# Designing a nanobody against an Lrp/AsnC family regulator

The target is an Lrp/AsnC family transcriptional regulator from a Euryarchaeota archaeon.

Target sequence: MEKVYVLIKVEPGTLEGVLKGIERIKGVAEVSAVTGPYDLIAKVEGDYITDALGVVVRDLRAVKGIANTETLVAVKI

Starting nanobody, numbered sequentially rather than by an antibody scheme: QVQLVESGGGLVQAGGSLRLSCAASGFSDEILIMAWYRQAPGKEREWVAAIIVPYDLPKYADSVKGRFTISRDNAKNTVYLQMNSLKPEDTAVYYCYVLSRDNYWGQGTQVTVSA

A model of the two together, with the target as the first chain:
Amino acid sequence: MEKVYVLIKVEPGTLEGVLKGIERIKGVAEVSAVTGPYDLIAKVEGDYITDALGVVVRDLRAVKGIANTETLVAVKI
Amino acid sequence: QVQLVESGGGLVQAGGSLRLSCAASGFSDEILIMAWYRQAPGKEREWVAAIIVPYDLPKYADSVKGRFTISRDNAKNTVYLQMNSLKPEDTAVYYCYVLSRDNYWGQGTQVTVSA
């Protein structure tokens, strides 16, 4: 499985709703609330990296309450 | 009805350049991702570069950063890969990938980089 990580900032008062919305998305392996400049981090998986990017662009963006995202492509060392 | 037509592959000496093209047609849904993959003999197919179409945002594998540039023709559904400073390690069949509702693959174009 290929993967990307997504850093997510949410609108005030929407954290639980956004977290639950993201958890239901096919391809999201996990989502966690975090400290720092972002509110959530999601691990998105796919057969190909670009399938995982597709989940982010199509499905994650549809979740109400997301203010901003930053997508990080996992590097294999 | 969906068609991906790759071109621009060939034989080039190390240090040289090639420009790959992939013309996409027959899509009824929004194109979200256009990308290039490659597969060398005996190796797994690996991601090279992608463009996130709604944002016009390129992404690159570390092995090609600074040498390859992905771009798109705004008037057409055509994606390009400009490959500079080519190395023998870049020798592979290069595949076009397009994601809309489903993913689609081209037939591939051979790139051979001689020492």

All structures and binding changes described here are computational predictions, not experimental observations.

## Round 1

The binder's Ile33 rests against target Thr50, its Lys59 grazes Thr71, and its Tyr97 hydrogen-bonds to Thr50 and Asp51. What does I33S/K59Y/Y97R do?

The variant scores far below the starting design, which remains the incumbent. No reliable binding pose emerges. Disrupted contacts around Thr50 may be responsible, but the substitutions cannot be judged separately.

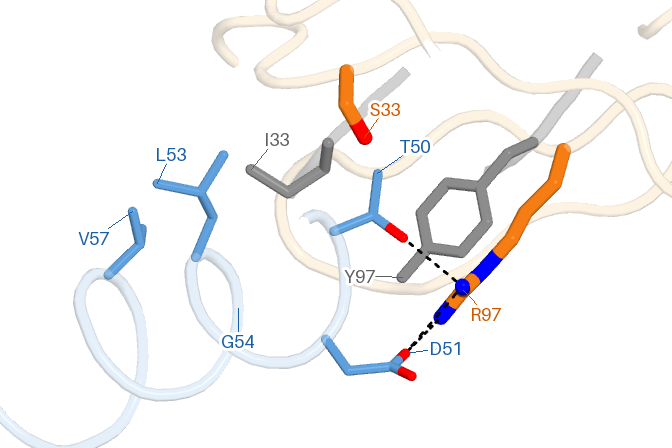
Y97R and I33S beside target Thr50, Asp51, Leu53, Gly54 and Val57, with old side chains gray, new ones orange and target residues blue. Only one of the repeated predictions is pictured each time, with dashes for its possible hydrogen bonds; the discussion ignores those that don't recur across predictions.

## Round 2

In CDR3, Asn103 hydrogen-bonds to target Asp51. How does N103E fare?

It is predicted to bind much more weakly and is dropped. Its placement is uncertain, though a carboxylate next to Asp51 would probably be repelled.

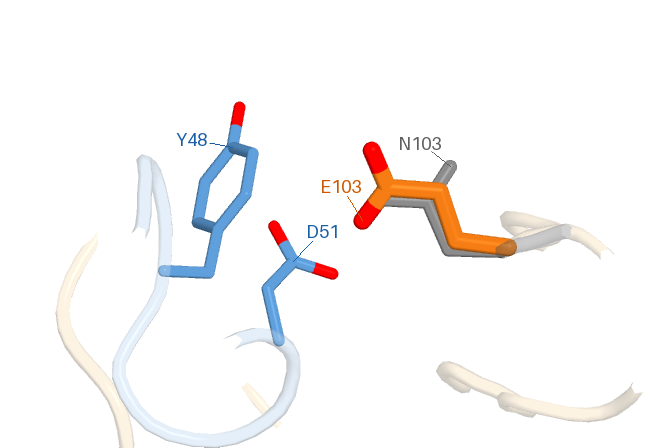
N103E overlaid on the incumbent's pose, near target Tyr48 and Asp51.

## Round 3

Target Arg58 touches the binder's Leu32 and hydrogen-bonds to its Ser100 backbone, while target Arg61 packs and hydrogen-bonds with binder Tyr55. What follows from L32M/Y55K/S100L?

The combination is inferior by the score, so the incumbent stays. Met32 touches target Val57 and Arg58, and Leu100 keeps the backbone bond, but Lys55 finds no lasting partner. Trading the Arg61 contact for a like charge is a plausible cause, although it is not isolated here.

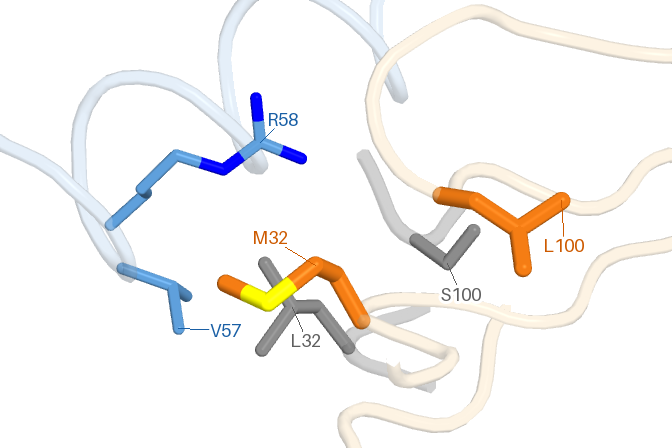
L32M and S100L with target Val57 and Arg58.

## Round 4

Tyr97 in CDR3 lies against target Thr50 and hydrogen-bonds to both Thr50 and Asp51. What happens with Y97Q?

The substitution is computed to be unfavorable and is discarded. Gln97 still engages Thr50 but loses Asp51, and binder Tyr55 loses its hydrogen bond to target Arg61. Glutamine may be too short to bridge the two helix residues as tyrosine does.

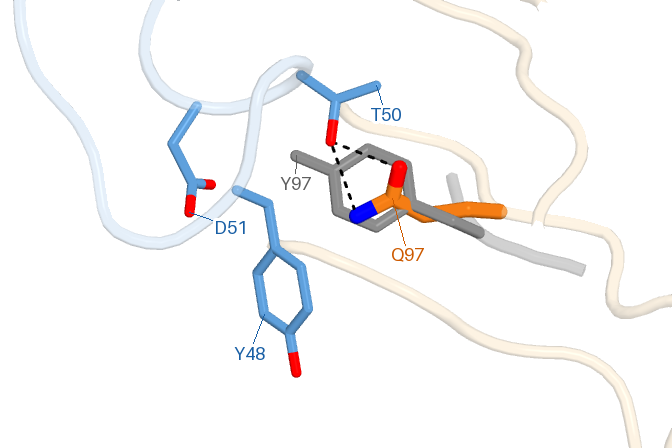
Y97Q with target Tyr48, Thr50 and Asp51.

## Round 5

Lys59 in CDR2 only brushes target Thr71. Does K59F make a difference?

It scores above the incumbent and takes its place. Phe59 packs against target Leu53, Thr71 and Val73, and binder Tyr55 now reaches Val57, although binder Tyr37, Tyr55 and Tyr97 give up some hydrogen bonding. This largely nonpolar patch between helix and strand may favor the added ring, the removal of lysine's charge, or both.

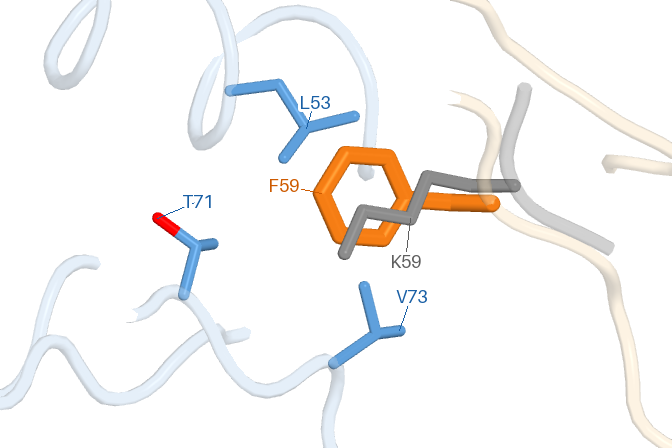
K59F with target Leu53, Thr71 and Val73.

## Round 6

The binder's Tyr55 now leans on target Val57 and Arg61, its Phe59 on Leu53, Thr71 and Val73, and its Tyr97 on Thr50. Where does Y55Q/F59V/Y97F lead?

Predicted binding is far weaker, and the incumbent stands. With no dependable pose, contacts cannot explain the result. Removing the Tyr97 hydroxyl is one possibility, but either of the other substitutions could contribute.

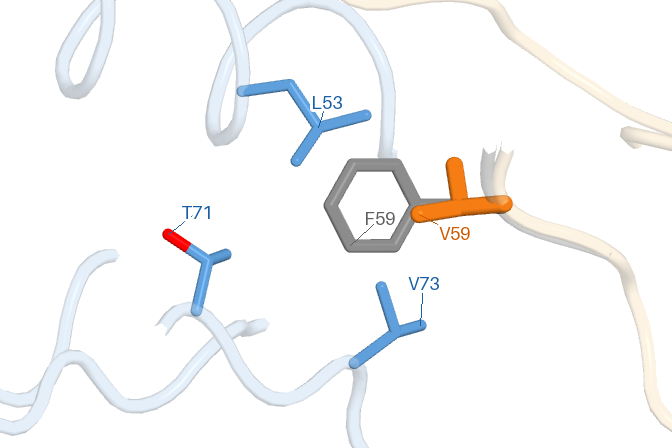
F59V overlaid on the incumbent's pose, near target Leu53, Thr71 and Val73.

## Round 7

Several CDR3 contacts are faint in the incumbent: Leu99 skims target Thr50, Gly54 and Arg58, Arg101 grazes Arg58, and Asn103 just reaches Asp51. What comes of L99F/R101Q/N103R?

This design is predicted to bind more tightly, and all three substitutions carry forward. Phe99 lies on target Asp51 and Gly54, and the Gln101 backbone hydrogen-bonds to Arg58. Arg103 forms salt bridges with target Asp47 and Asp51 and packs against Tyr48. Elsewhere, binder Ile33 gains target Gly54, while binder Phe59 leaves Leu53 and Thr71.

Charge pairing and fuller coverage of the helix probably help, though no single substitution can take the credit.

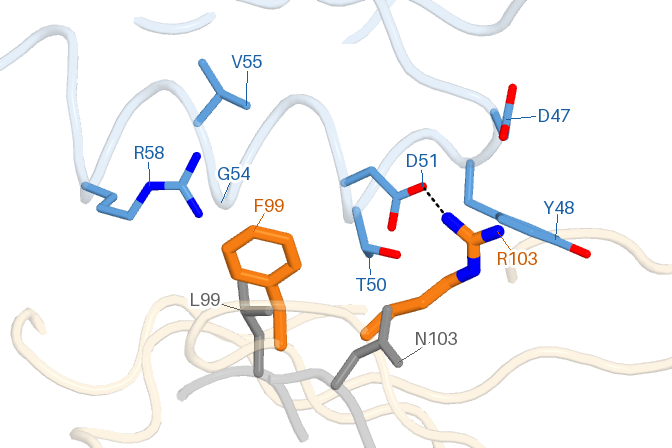
L99F and N103R with target Asp47, Tyr48, Thr50, Asp51, Gly54, Val55 and Arg58.

## Round 8

The binder's Tyr55 rests against target Arg61, no longer hydrogen-bonding to it. How does Y55D compare?

It is superior by the score and becomes the incumbent. Asp55 forms a salt bridge with Arg61. That pairing seems to outweigh the accompanying losses: binder Ile52 leaves target Val57, and binder Arg103 loses its bridge to Asp47.

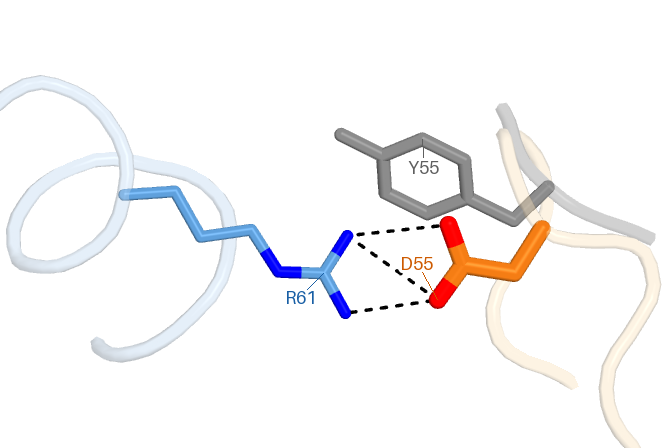
Y55D with target Arg61.

## Round 9

Ile33 in CDR1 sits against Thr50, Leu53 and Gly54 of the target helix. What is the effect of I33A?

It scores far below the incumbent and is not kept. Ala33 hardly reaches Thr50 and Leu53, and binder Tyr37 and Tyr97 lose contacts with Thr50. New packing by binder Ala35 and Ile52 does not compensate. Isoleucine's bulk likely both covers the helix and steadies the neighboring contacts.

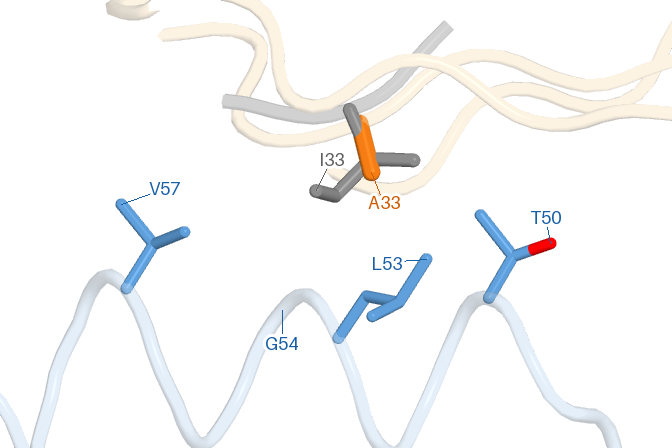
I33A with target Thr50, Leu53, Gly54 and Val57.

## Round 10

Pro54 in CDR2 makes glancing contact with target Val57. Does P54A matter?

The score is essentially unchanged, and proline stays. Ala54 has no persistent contact, while binder Ile52 regains Val57. The position appears peripheral to the interface.

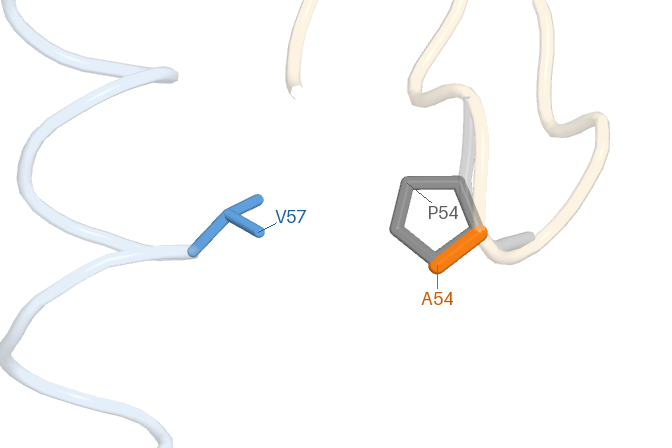
P54A with target Val57.

## Round 11

The binder's Leu32 covers target Val57 and Arg58, its Ile33 covers Thr50, Leu53 and Gly54, and its Tyr97 hydrogen-bonds to Thr50 and Asp51. What does L32P/I33N/Y97D bring?

The set is computed to be strongly unfavorable and is rejected. No trustworthy pose is found, so any cause is conjecture: proline may distort CDR1, asparagine removes nonpolar surface, and aspartate would bring negative charge toward Asp51.

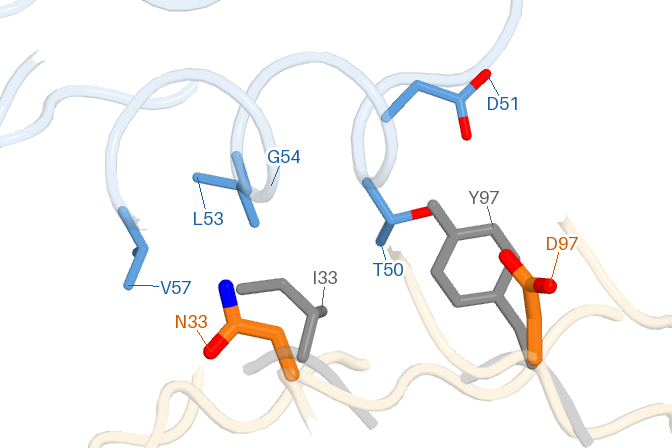
I33N and Y97D overlaid on the incumbent's pose, near target Thr50, Asp51, Leu53, Gly54 and Val57.

## Round 12

The binder's Arg103 packs against target Tyr48 and forms a salt bridge with Asp51. How does the design respond to R103E?

It is predicted to bind far more weakly, so arginine stays. Glu103 puts a negative charge close to Asp51, and binder Leu32 and Ile33 lose part of their packing. Together with round 2, this suggests that Asp51 repels an acid at this position.

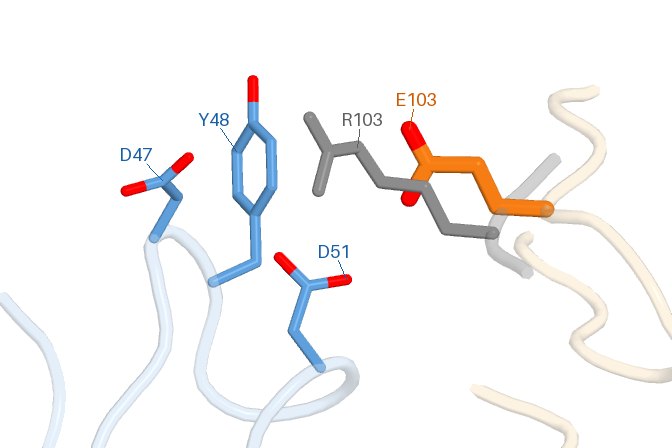
R103E with target Asp47, Tyr48 and Asp51.

## Round 13

The binder's Leu32 meets target Val57 and Arg58, its Phe99 spans Asp51, Gly54 and Arg58, and its Arg103 holds Tyr48 and Asp51. What about L32D/F99L/R103S?

The variant is far inferior by the score and is set aside. Asp32 keeps the same neighbors, but Leu99 retains only Arg58, and Ser103 has no stable partner. Binder Tyr97 also loses its hydrogen bonds to target Thr50. The reduced CDR3 contact is a likely cause, though a cost from Asp32 cannot be excluded.

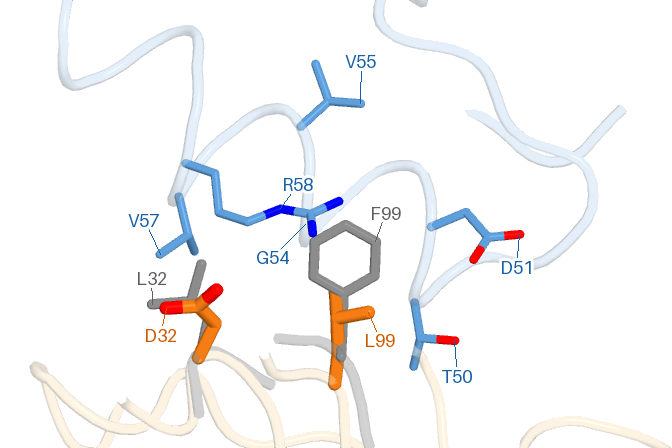
F99L and L32D with target Thr50, Asp51, Gly54, Val55, Val57 and Arg58.

## Round 14

The binder's Ile33 contacts target Thr50, Leu53 and Gly54, its Gln101 backbone bonds to Arg58, and its Arg103 pairs with Asp51. How does I33L/Q101D/R103E turn out?

It scores far below the incumbent, which is retained. Leu33 misses Gly54, Asp101 disengages, and Glu103 again sits near the like-charged Asp51. Since R103E alone is very unfavorable, this round says little about the other two substitutions.

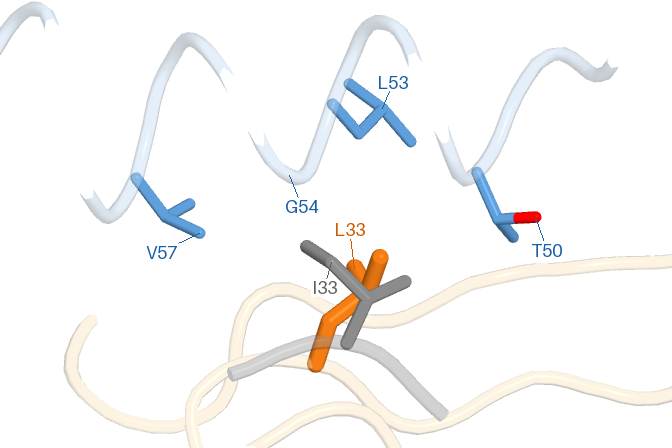
I33L with target Thr50, Leu53, Gly54 and Val57.

## Round 15

The ring of binder Phe99 lies across target Asp51, Gly54 and Arg58. What results from F99S?

The change is computed to be highly unfavorable, and phenylalanine stays. Ser99 only grazes Arg58, binder Ile33 leaves Gly54, and binder Tyr97 loses its hydrogen bonds to Thr50. Glycine has no side chain, so Gly54 probably leaves a hollow on the helix that a ring can fill and serine cannot.

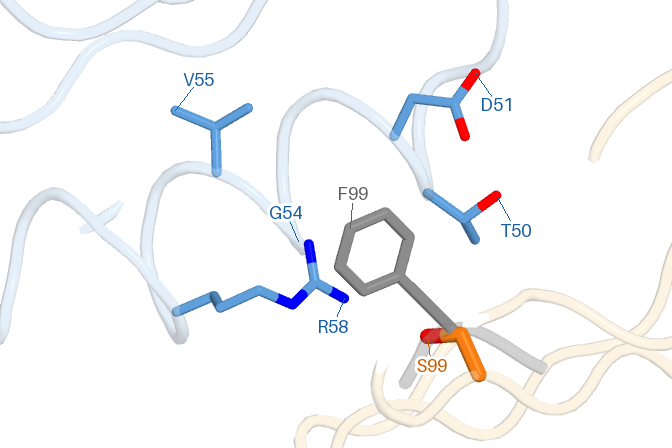
F99S with target Thr50, Asp51, Gly54, Val55 and Arg58.

## Round 16

The binder's Phe59 now packs only against target Val73. What does F59T change?

The variant scores about level with the incumbent and does not replace it. Thr59 makes no sustained contact, while binder Pro54 settles against target Val57. The ring's remaining contact seems to contribute little.

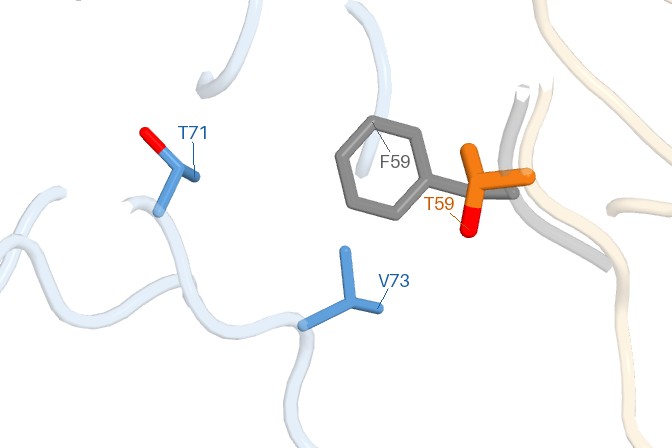
F59T with target Thr71 and Val73.

## Round 17

With binder Phe59 still resting on target Val73, how does the nonpolar substitution F59V perform?

Predicted binding is about the same, and the incumbent holds. Val59 also lacks a steady partner, and binder Pro54 again meets target Val57. The gain in round 5 may therefore reflect the removal of lysine, or ring contacts that have since faded.

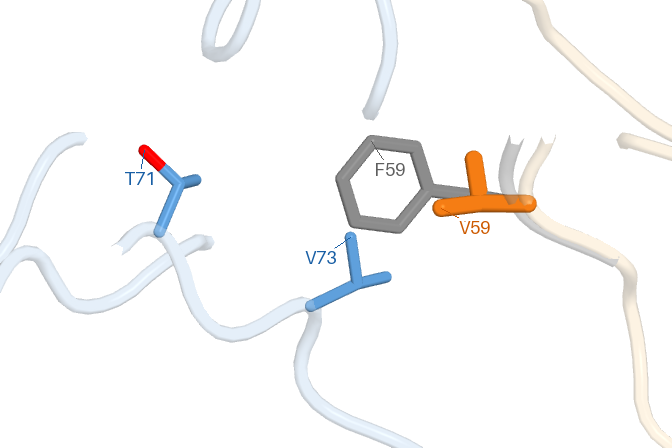
F59V with target Thr71 and Val73.

## The resulting design

The best design carries Y55D/K59F/L99F/R101Q/N103R. It scores far above the starting nanobody, and its interface is predicted with confidence.

Final sequence: QVQLVESGGGLVQAGGSLRLSCAASGFSDEILIMAWYRQAPGKEREWVAAIIVPDDLPFYADSVKGRFTISRDNAKNTVYLQMNSLKPEDTAVYYCYVFSQDRYWGQGTQVTVSA

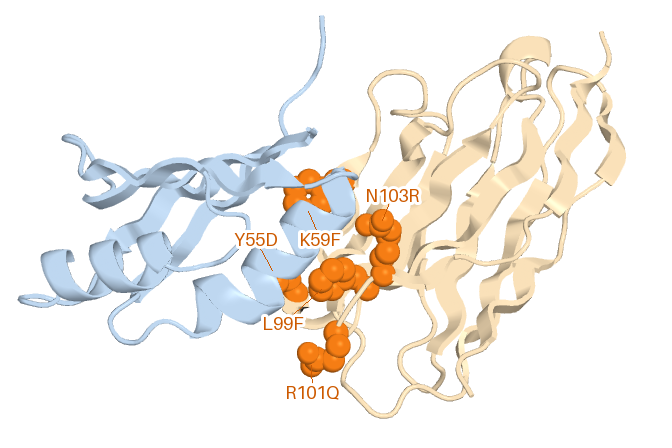
The final complex, with the target pale blue, the binder pale orange and the side chains that differ from the start as orange spheres.

## What this target wants from a binder

The predictions favor a binder that covers the target helix from Ile49 to Arg61. The center of the interface calls for nonpolar bulk at binder position 33 and a large ring at 99, supplied by isoleucine and phenylalanine around target Gly54. Tyrosine at 97 adds hydrogen bonds to target Thr50 and Asp51. The binder's framework residues Tyr37, Trp47 and Trp105 pack against target Tyr48, Ile49, Thr50 and Val73, though their importance is untested.

On either side, the predictions favor complementary charges: arginine at binder position 103 facing target Asp51, and aspartate at 55 facing target Arg61. Binder position 54 tolerates alanine, and 59 accepts phenylalanine, threonine or valine in the final design.

The predictions argue against an acid at binder position 103, small side chains at 33 or 99, and replacements for Tyr97 that give up its reach to target Asp51.